Binding a DUF4258 domain with an 81-residue minibinder

An exposed strand edge beside a hydrophobic surface poses two chemical problems at once. Backbone groups that give up water need new hydrogen-bond partners, while the neighbouring nonpolar side chains need a cover that matches their shape. The DUF4258 domain-containing protein from Negativicutes presented such a site.

Target sequence: MYWTEHVGKRLIKRSISPDEVIQVLLHGQIIEHYEDDYPFPSCLSFSMIGTRPLHVVCSIGNGQLFIITAYEPDPTEWDTTFTKRRKEGGLS

Starting binder: NSPESNLDYLAEMFRREFEKRGVSVSEEEIKEALKIALREAFRMAEEEGFSFENGNVPVYNVEFDKKGDEFTLRGSFRAKQ

This is the structural model for those sequences.
């Protein structure tokens, strides 16, 4: 019987608390700018929360801060610092 | 080169928003107000049981404004459809 969610899926997809998001907003560094985003430009910010790397995308416009998304960066897509995208793997 | 601080960026963006309205406020004043406002807004979100799912984010925004000599903050979120 598998009515409970997979533990491995939970470990990969754990929720991110508002407190963790605030830490990124207050203490994180911007690693990318998305100046062409609609309706307002956005940026990607990074911080370590203990051993947990977090990315937060936010946007500012009309006196508002929008939290667009928050996630743990995928190590197959980001380098070991979680601040630079990995080059797409090529076949030699 | 130093990493670009997210808090510095937010403060500058809000400073520009205020400047468009003829409200002159220093970046440092905004940074201090933002620290307090964001902590309060996100504490309230946590009390409501609000959380961010990895890659599945409900609509959440923080209004941050200055009226007279006071900064005001209002956080809000909307259930997904």
């Amino acid at each position: 019987m598998y009515w409970t969610e997979h533990v491995g899926k939970r470990l990969i997809k754990r929720s991110i608390s508002p407190d963790e998001v605030i830490q990124v907003l207050l203490h994180g560094q911007i690693i990318e700018h998305y100046e062409d985003d609609y309706p307002f430009p956005s940026c990607l910010s990074f911080s370590m929360i203990g051993t947990r790397p977090l990315h937060v995308v936010c946007s500012i416009g009309n006196g508002q801060l929008f939290i667009i998304t928050a996630y743990e960066p995928d190590p197959t897509e980001w380098d070991t610092t979680f601040t630079k995208r990995r080059k797409e793997g090529g076949l030699s | 080169n130093s990493p670009e601080s997210n808090l510095d960026y937010l403060a500058e963006m809000f400073r520009r928003e205020f400047e468009k309205r003829g409200v002159s406020v220093s970046e440092e004043e905004i940074k201090e107000a933002l620290k307090i406002a964001l902590r309060e807004a996100f504490r309230m979100a946590e009390e409501e049981g609000f959380s961010f799912e990895n890659g599945n984010v409900p609509v959440y925004n923080v209004e941050f404004d200055k009226k007279g000599d006071e900064f005001t903050l209002r956080g809000s979120f909307r259930a997904k459809q």

All structures and effects described here came from computational prediction, and none was measured.

The starting binder, which served as the first parent sequence, paired its first strand with target residues Gly63 to Ile67. Its first helix lay across target Ile30 and Ile60, and its second faced the target helix running from Pro18 to Leu26.

The mutation p.Glu4Lys gave a poorer predicted binder. In the binder's N-terminal loop, Glu4 had rested against target Ile30 and hydrogen-bonded to target His33. Lysine kept only the backbone bond to Ile30, probably because its ammonium group could not replace a carboxylate as a hydrogen-bond acceptor.

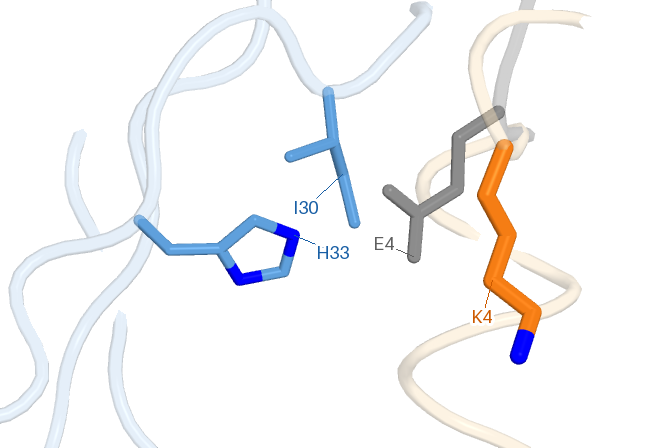
The p.Glu4Lys site with target Ile30 and His33, showing the old side chain in gray, the new one in orange and target residues in blue. Throughout, dashed lines are the polar contacts of just the one model drawn; the text goes by what most predictions agree on, which may be fewer bonds.

With p.Glu46Asn+p.Phe50Leu+p.Val57Tyr, predicted binding was essentially unchanged, and the parent sequence was retained. Binder position 46, in the second helix, still touched target Pro18, which loop position 50 only grazed with either side chain. Tyr57 gave up valine's contact with target Thr69 and merely brushed target Ile67 and Ile68, so the larger ring found little to cover.

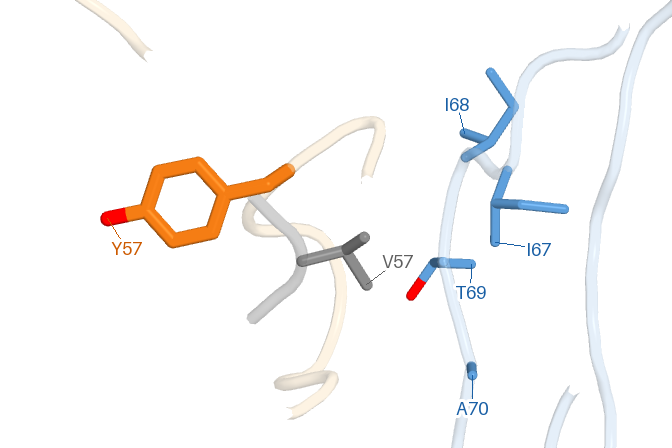
The p.Val57Tyr site with target Ile67, Ile68, Thr69 and Ala70.

The variant p.Glu4Ile+p.Leu7Val+p.Glu46His underperformed badly in silico. Binder Val7 still met target Leu26 and added a backbone bond to target Leu25, while binder His46 stayed on target Pro18. Isoleucine at binder position 4, however, could not hydrogen-bond to target His33, and several hydrophobic contacts lapsed elsewhere. The combination left the individual costs unresolved.

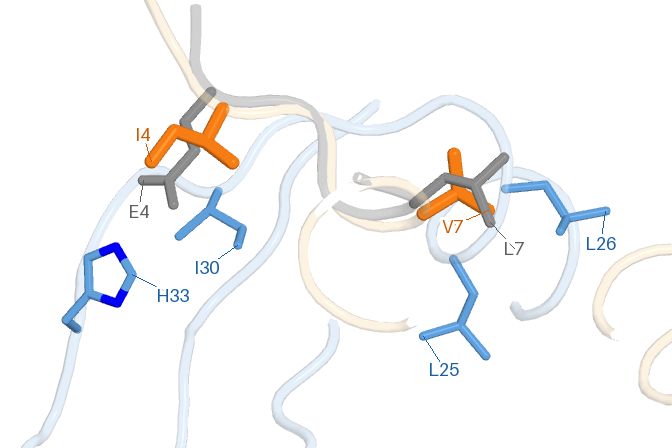
The p.Glu4Ile and p.Leu7Val sites with target Leu25, Leu26, Ile30 and His33.

A much weaker binder was expected from p.Tyr9Asn+p.Phe42Val+p.Glu63Ser, for which no reliable bound arrangement emerged. Binder Tyr9 had covered target Ile30, His33 and Cys43, and binder Phe42 had spanned target Pro18, Val21, Ile22, Leu25 and Ile67. Shrinking both rings plausibly left too much surface uncovered, although binder Glu63, which had bonded to target Gln64, changed too.

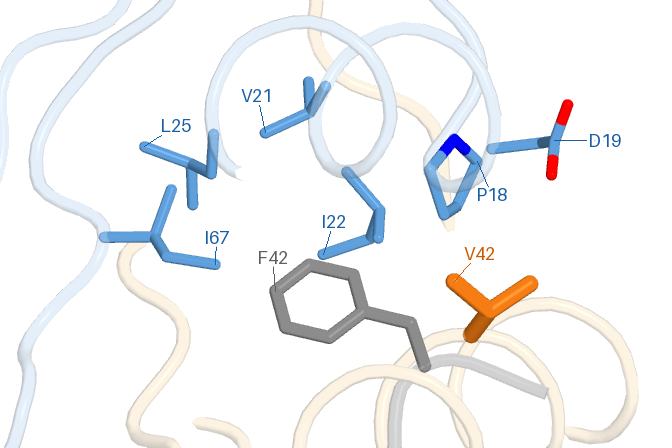
The p.Phe42Val site with target Pro18, Val21, Ile22, Leu25 and Ile67.

The combination p.Glu4Lys+p.Val57Ile+p.Gly75Val underperformed in silico. Binder Ile57 extended valine's contact with target Thr69 to Ile67 and Ala70, while position 75, in the second strand, remained off the interface. The added packing did not rescue a design that again lacked the bond to target His33.

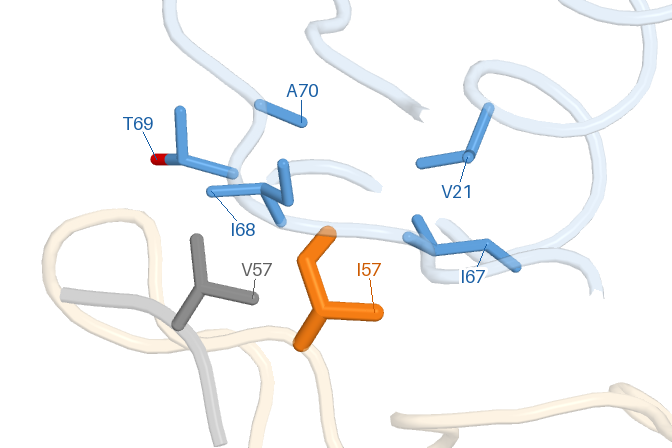
The p.Val57Ile site with target Ile67, Thr69 and Ala70.

The variant p.Pro3His+p.Glu4Asn+p.Leu38Tyr was a far poorer predicted binder and had no trustworthy placement on the target. Binder Pro3 and Glu4 had held the N-terminal loop against target Gln29, Ile30 and His33, while binder Leu38 had met target Ile22. A loosened loop or a crowding tyrosine could each have contributed.

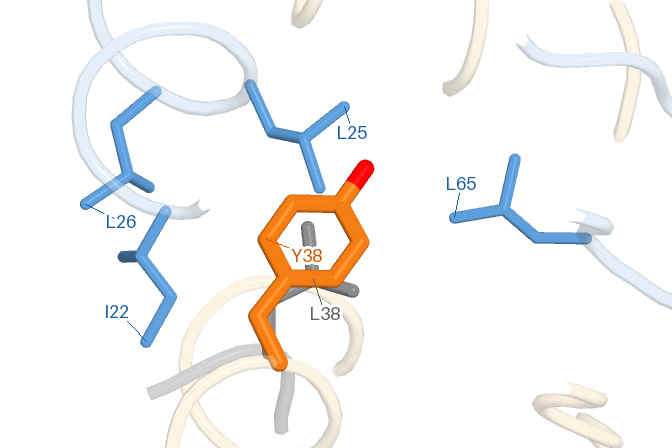
The p.Leu38Tyr site with target Ile22, Leu25, Leu26 and Leu65.

Weaker binding was predicted for p.Phe14Lys+p.Tyr60Phe+p.Val62Ile. In the binder's first helix, Phe14 had lain over target Ile60, Gly63 and Gln64, whereas lysine scarcely reached Gly63. Both strand mutations preserved the backbone pairing, and binder Ile62 added packing against target Leu65. Replacing a flat hydrophobic ring with a flexible cation was therefore the likeliest liability.

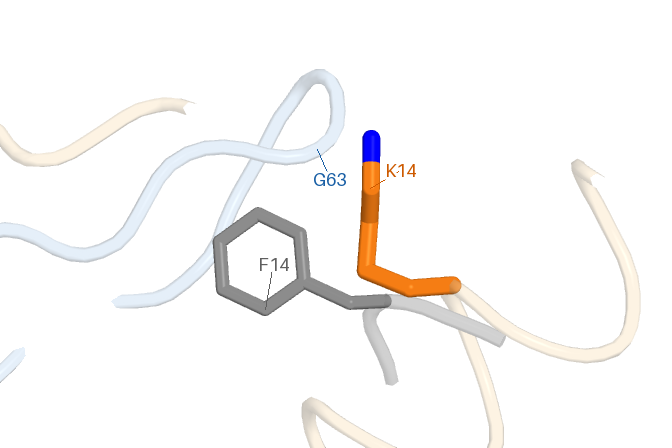
The p.Phe14Lys site near target Gly63, with the old binder superimposed on the new pose.

The variant p.Met13Tyr+p.Val57Leu+p.Phe64Gln matched the parent sequence in silico and was not kept. Binder Tyr13 retained methionine's contact with target Ile60 and added hydrogen bonds to the backbone of target Asn62 and Gly63. Yet the binder shifted: Gln64 lost its strand bond to target Gly63, Leu57 moved from target Thr69 to Ile68, and Phe14 and Phe42 shed contacts. Gains and losses may have cancelled.

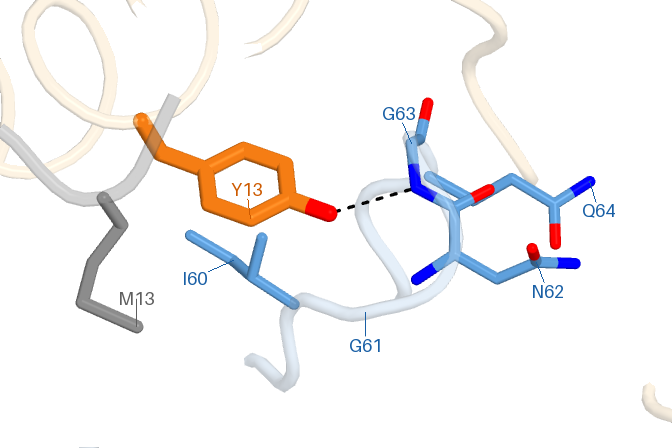
The p.Met13Tyr site with target Ile60, Gly61, Asn62 and Gly63.

Alone, p.Glu63Asp made no appreciable difference to predicted binding and was set aside. The shorter acid in the binder's first strand still touched target Gln64 but no longer hydrogen-bonded to it. That bond apparently contributed little, as is common where water competes for polar groups.

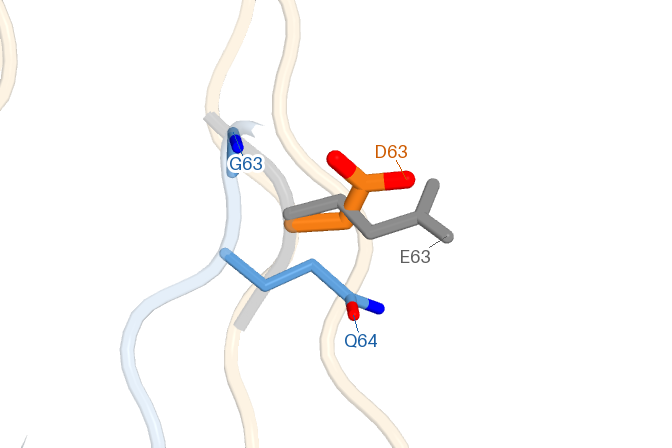
The p.Glu63Asp site with target Gly63 and Gln64.

The variant p.Asn6Arg+p.Leu38Val+p.Ala45Arg was expected to be a much weaker binder, and its bound position was uncertain. Binder Asn6, in the first helix, had nestled against target Ile30 while hydrogen-bonding to target Ser45 and the Leu25 backbone. Arginine was probably hard to accommodate there, but binder Leu38 and Ala45, previously against target Ile22 and Pro18, were altered as well.

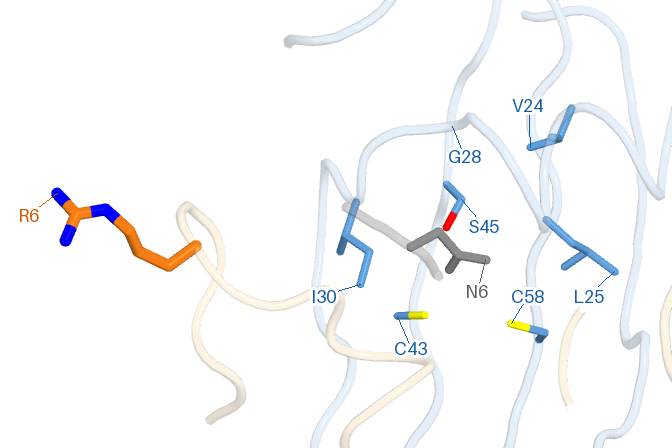
The p.Asn6Arg site with target Leu25, Gly28, Ile30 and Ser45, the variant being superimposed on the earlier design's pose.

A poorer predicted binder resulted from p.Leu7Met+p.Phe14Ile+p.Glu53Arg. Binder Met7 reached target Leu25 as well as Leu26, while Arg53 only skimmed the target loop where glutamate had touched Ser15. Binder Ile14 kept target Ile60 but lost Gly63 and Gln64. This again suggested, without isolating the effect, that position 14 benefited from a broad ring.

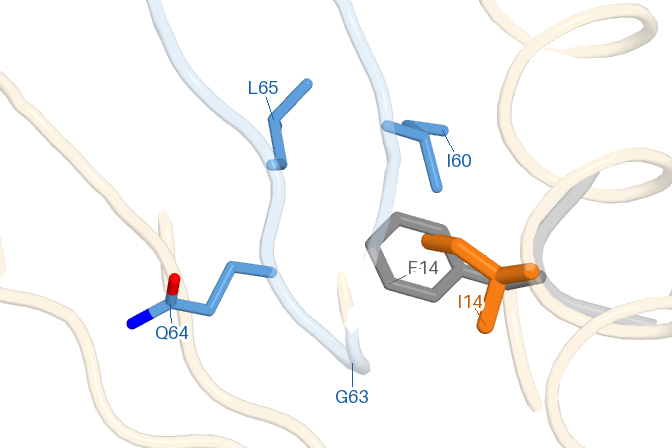
The p.Phe14Ile site with target Ile60, Gly63, Gln64 and Leu65.

Introducing p.Asn6Met left predicted binding about level, so asparagine stayed. Methionine gave up the side-chain hydrogen bonds to target Leu25 and Ser45, kept the backbone bond to target Gly28, and fitted against target Leu25, Gly28, Ile30, Cys43 and Ser45. Wider packing by a pliable chain seemed to compensate for the lost polar bonds.

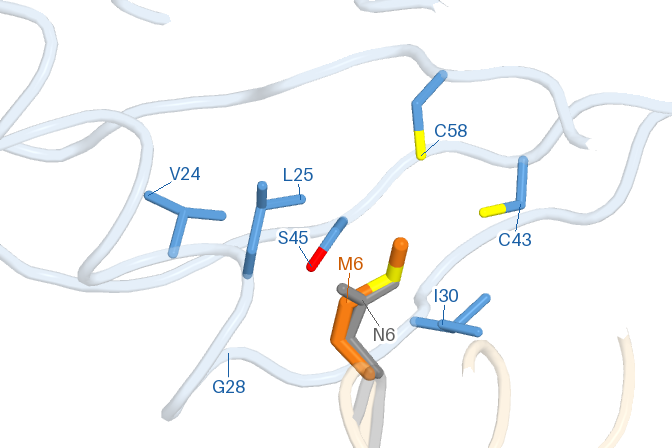
The p.Asn6Met site with target Leu25, Gly28, Ile30, Cys43 and Ser45.

The variant p.Ala37Lys+p.Ser51Thr+p.Pro58Ala outperformed the parent sequence in silico and replaced it. Binder position 37, in the second helix, made no lasting target contact with either residue. Thr51 grazed target Ser15, Ile16 and Pro18 as serine had, and Ala58 lost proline's faint contact with target Ile67. Binder Val62 gained packing on target Leu65, but other contacts disappeared, leaving the improvement unexplained.

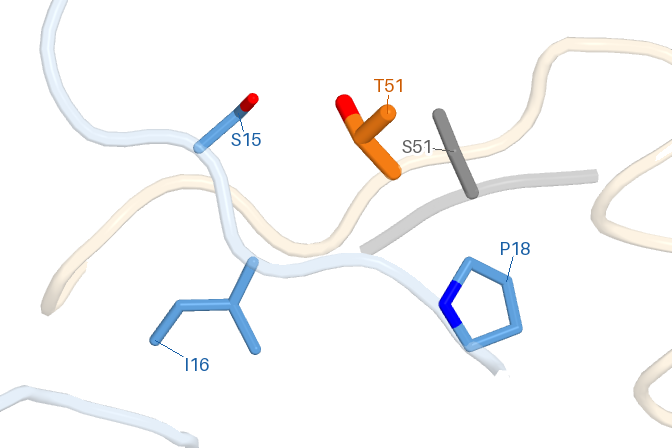
The p.Ser51Thr site with target Ser15, Ile16 and Pro18.

On this background, p.Tyr60Phe produced a better predicted binder and became part of the parent sequence. Without its hydroxyl, the ring still lay against target Ile67, and the backbone bond persisted. New hydrogen bonds joined binder Asn56, Ala58 and Asn61 to target Thr69, Ile68 and Gln64, respectively. A wholly nonpolar ring may have let the strand and preceding loop settle closer. The same mutation had earlier accompanied a loss, showing how a combination can conceal a useful change.

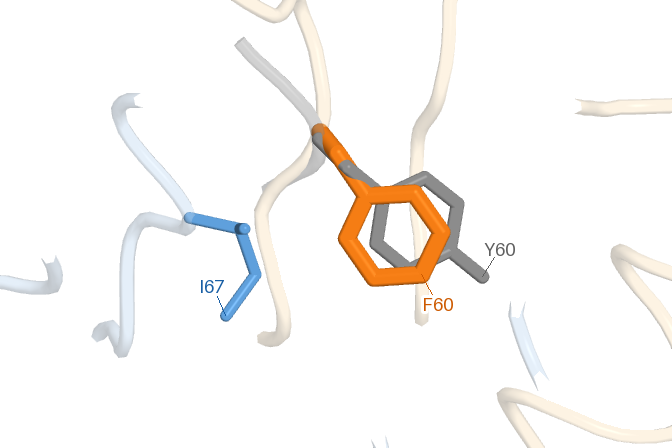
The p.Tyr60Phe site with target Ile67.

The mutation p.Asn6Ile underperformed the updated parent sequence in silico. Like methionine, isoleucine kept the backbone bond to target Gly28 and forfeited the side-chain bonds to target Leu25 and Ser45, but it did not reach target Cys43. Its stiffer, β-branched shape perhaps filled the site too poorly to repay that loss.

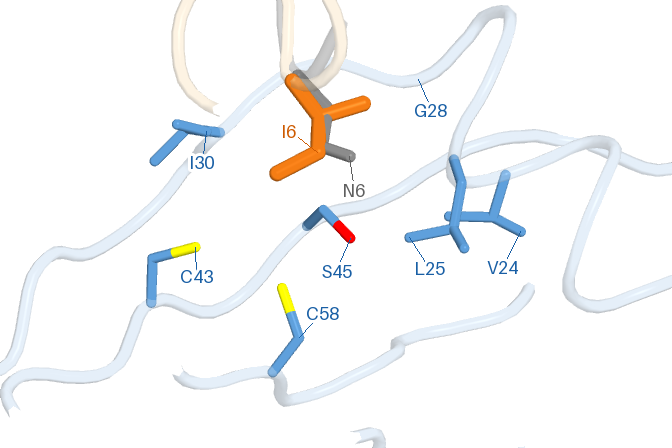
The p.Asn6Ile site with target Leu25, Gly28, Ile30, Cys43 and Ser45.

With p.Lys80Leu, the binder was expected to be weaker. Neither residue at this C-terminal loop position made sustained contact with the target. The bond between binder Asn61 and target Gln64 vanished, but the contacts offered no direct explanation.

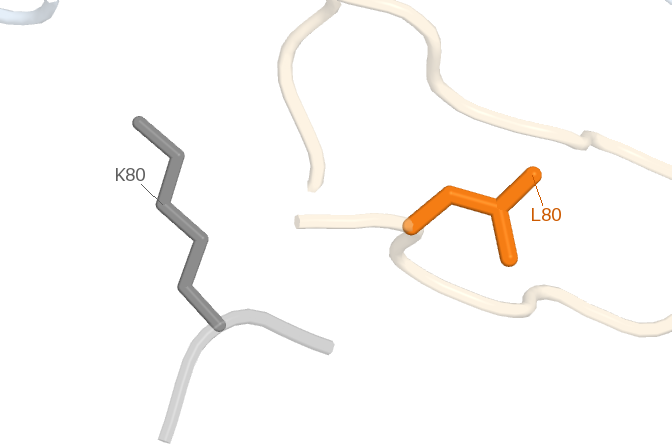
The p.Lys80Leu site, with the old binder superimposed on the new pose and no target residue near enough to draw.

The mutation p.Glu4Asp yielded a far poorer predicted binder. Aspartate preserved the charge and the backbone bond to target Ile30, yet lost both the packing on Ile30 and the bond to target His33. Distant bonds to target Arg14 and Gln64 also lapsed. Being one methylene shorter evidently mattered here, unlike at binder position 63.

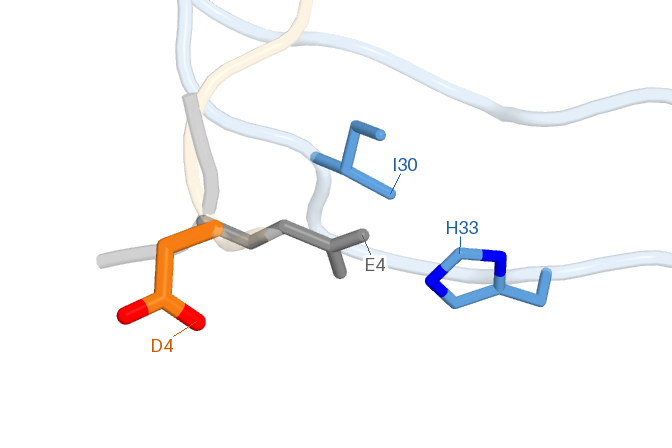
The p.Glu4Asp site with target Ile30 and His33.

In silico, p.Tyr9Leu+p.Ser24Lys+p.Val57Pro underperformed by a wide margin. Binder Leu9 kept target Ile30 and Cys43 but lost His33. Loop position 24 stayed off the interface, and Pro57 brushed target Ile68 and Thr69 much as valine had. The missing aromatic contact was a plausible cause, although proline could also have strained the loop.

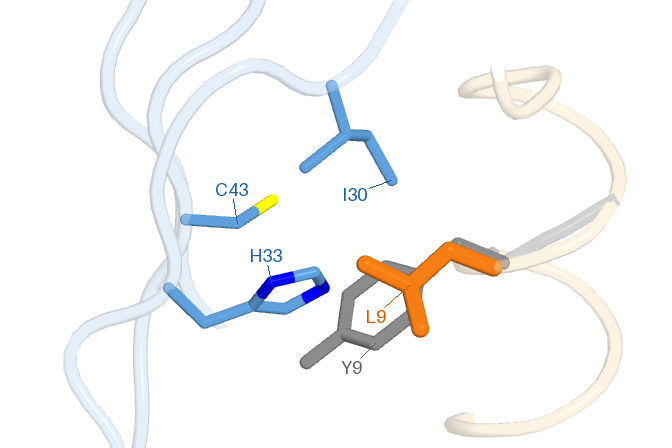
The p.Tyr9Leu site with target Ile30, His33 and Cys43.

The best design overall carried p.Ala37Lys+p.Ser51Thr+p.Pro58Ala+p.Tyr60Phe. It was a far better predicted binder than the starting sequence, with a confidently modelled interface.

Final binder: NSPESNLDYLAEMFRREFEKRGVSVSEEEIKEALKIKLREAFRMAEEEGFTFENGNVAVFNVEFDKKGDEFTLRGSFRAKQ

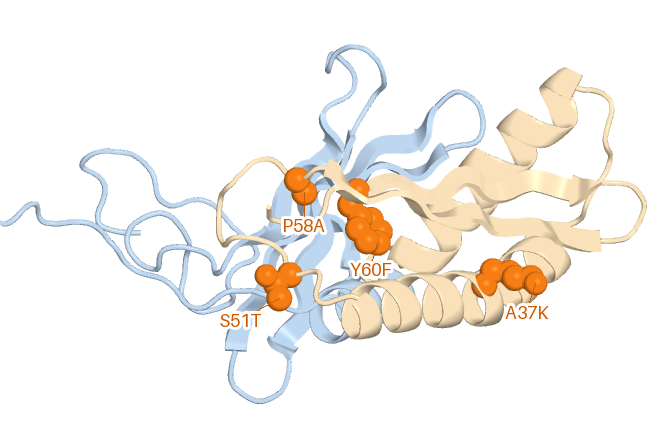
The final complex, with the target in pale blue, the binder in pale orange and side chains that differ from the start as orange spheres.

For this target, the predictions favored backbone pairing from binder residues 55 to 64 along target Gly63 to Ala70, with phenylalanine preferred over tyrosine at binder position 60. Around this pairing, the best design kept aromatic cover: binder Phe42 and Phe52 over target Pro18, Val21 and Ile67, binder Phe14 over target Ile60, and binder Tyr9 beside target His33. The evidence for Tyr9, Phe14 and Phe42 came only from combined mutations, and Phe52 was never varied.

At the N-terminal end, the predictions favored glutamate at binder position 4, long enough to reach target His33, and either a hydrogen-bonding asparagine or a flexible methionine at position 6. Binder positions 46, 50, 57 and 63 tolerated some change. The choices to avoid were shortening or reversing the charge of Glu4, placing isoleucine at position 6, replacing Lys80 with leucine and, less certainly, trading the aromatic rings at the interface for smaller or charged side chains.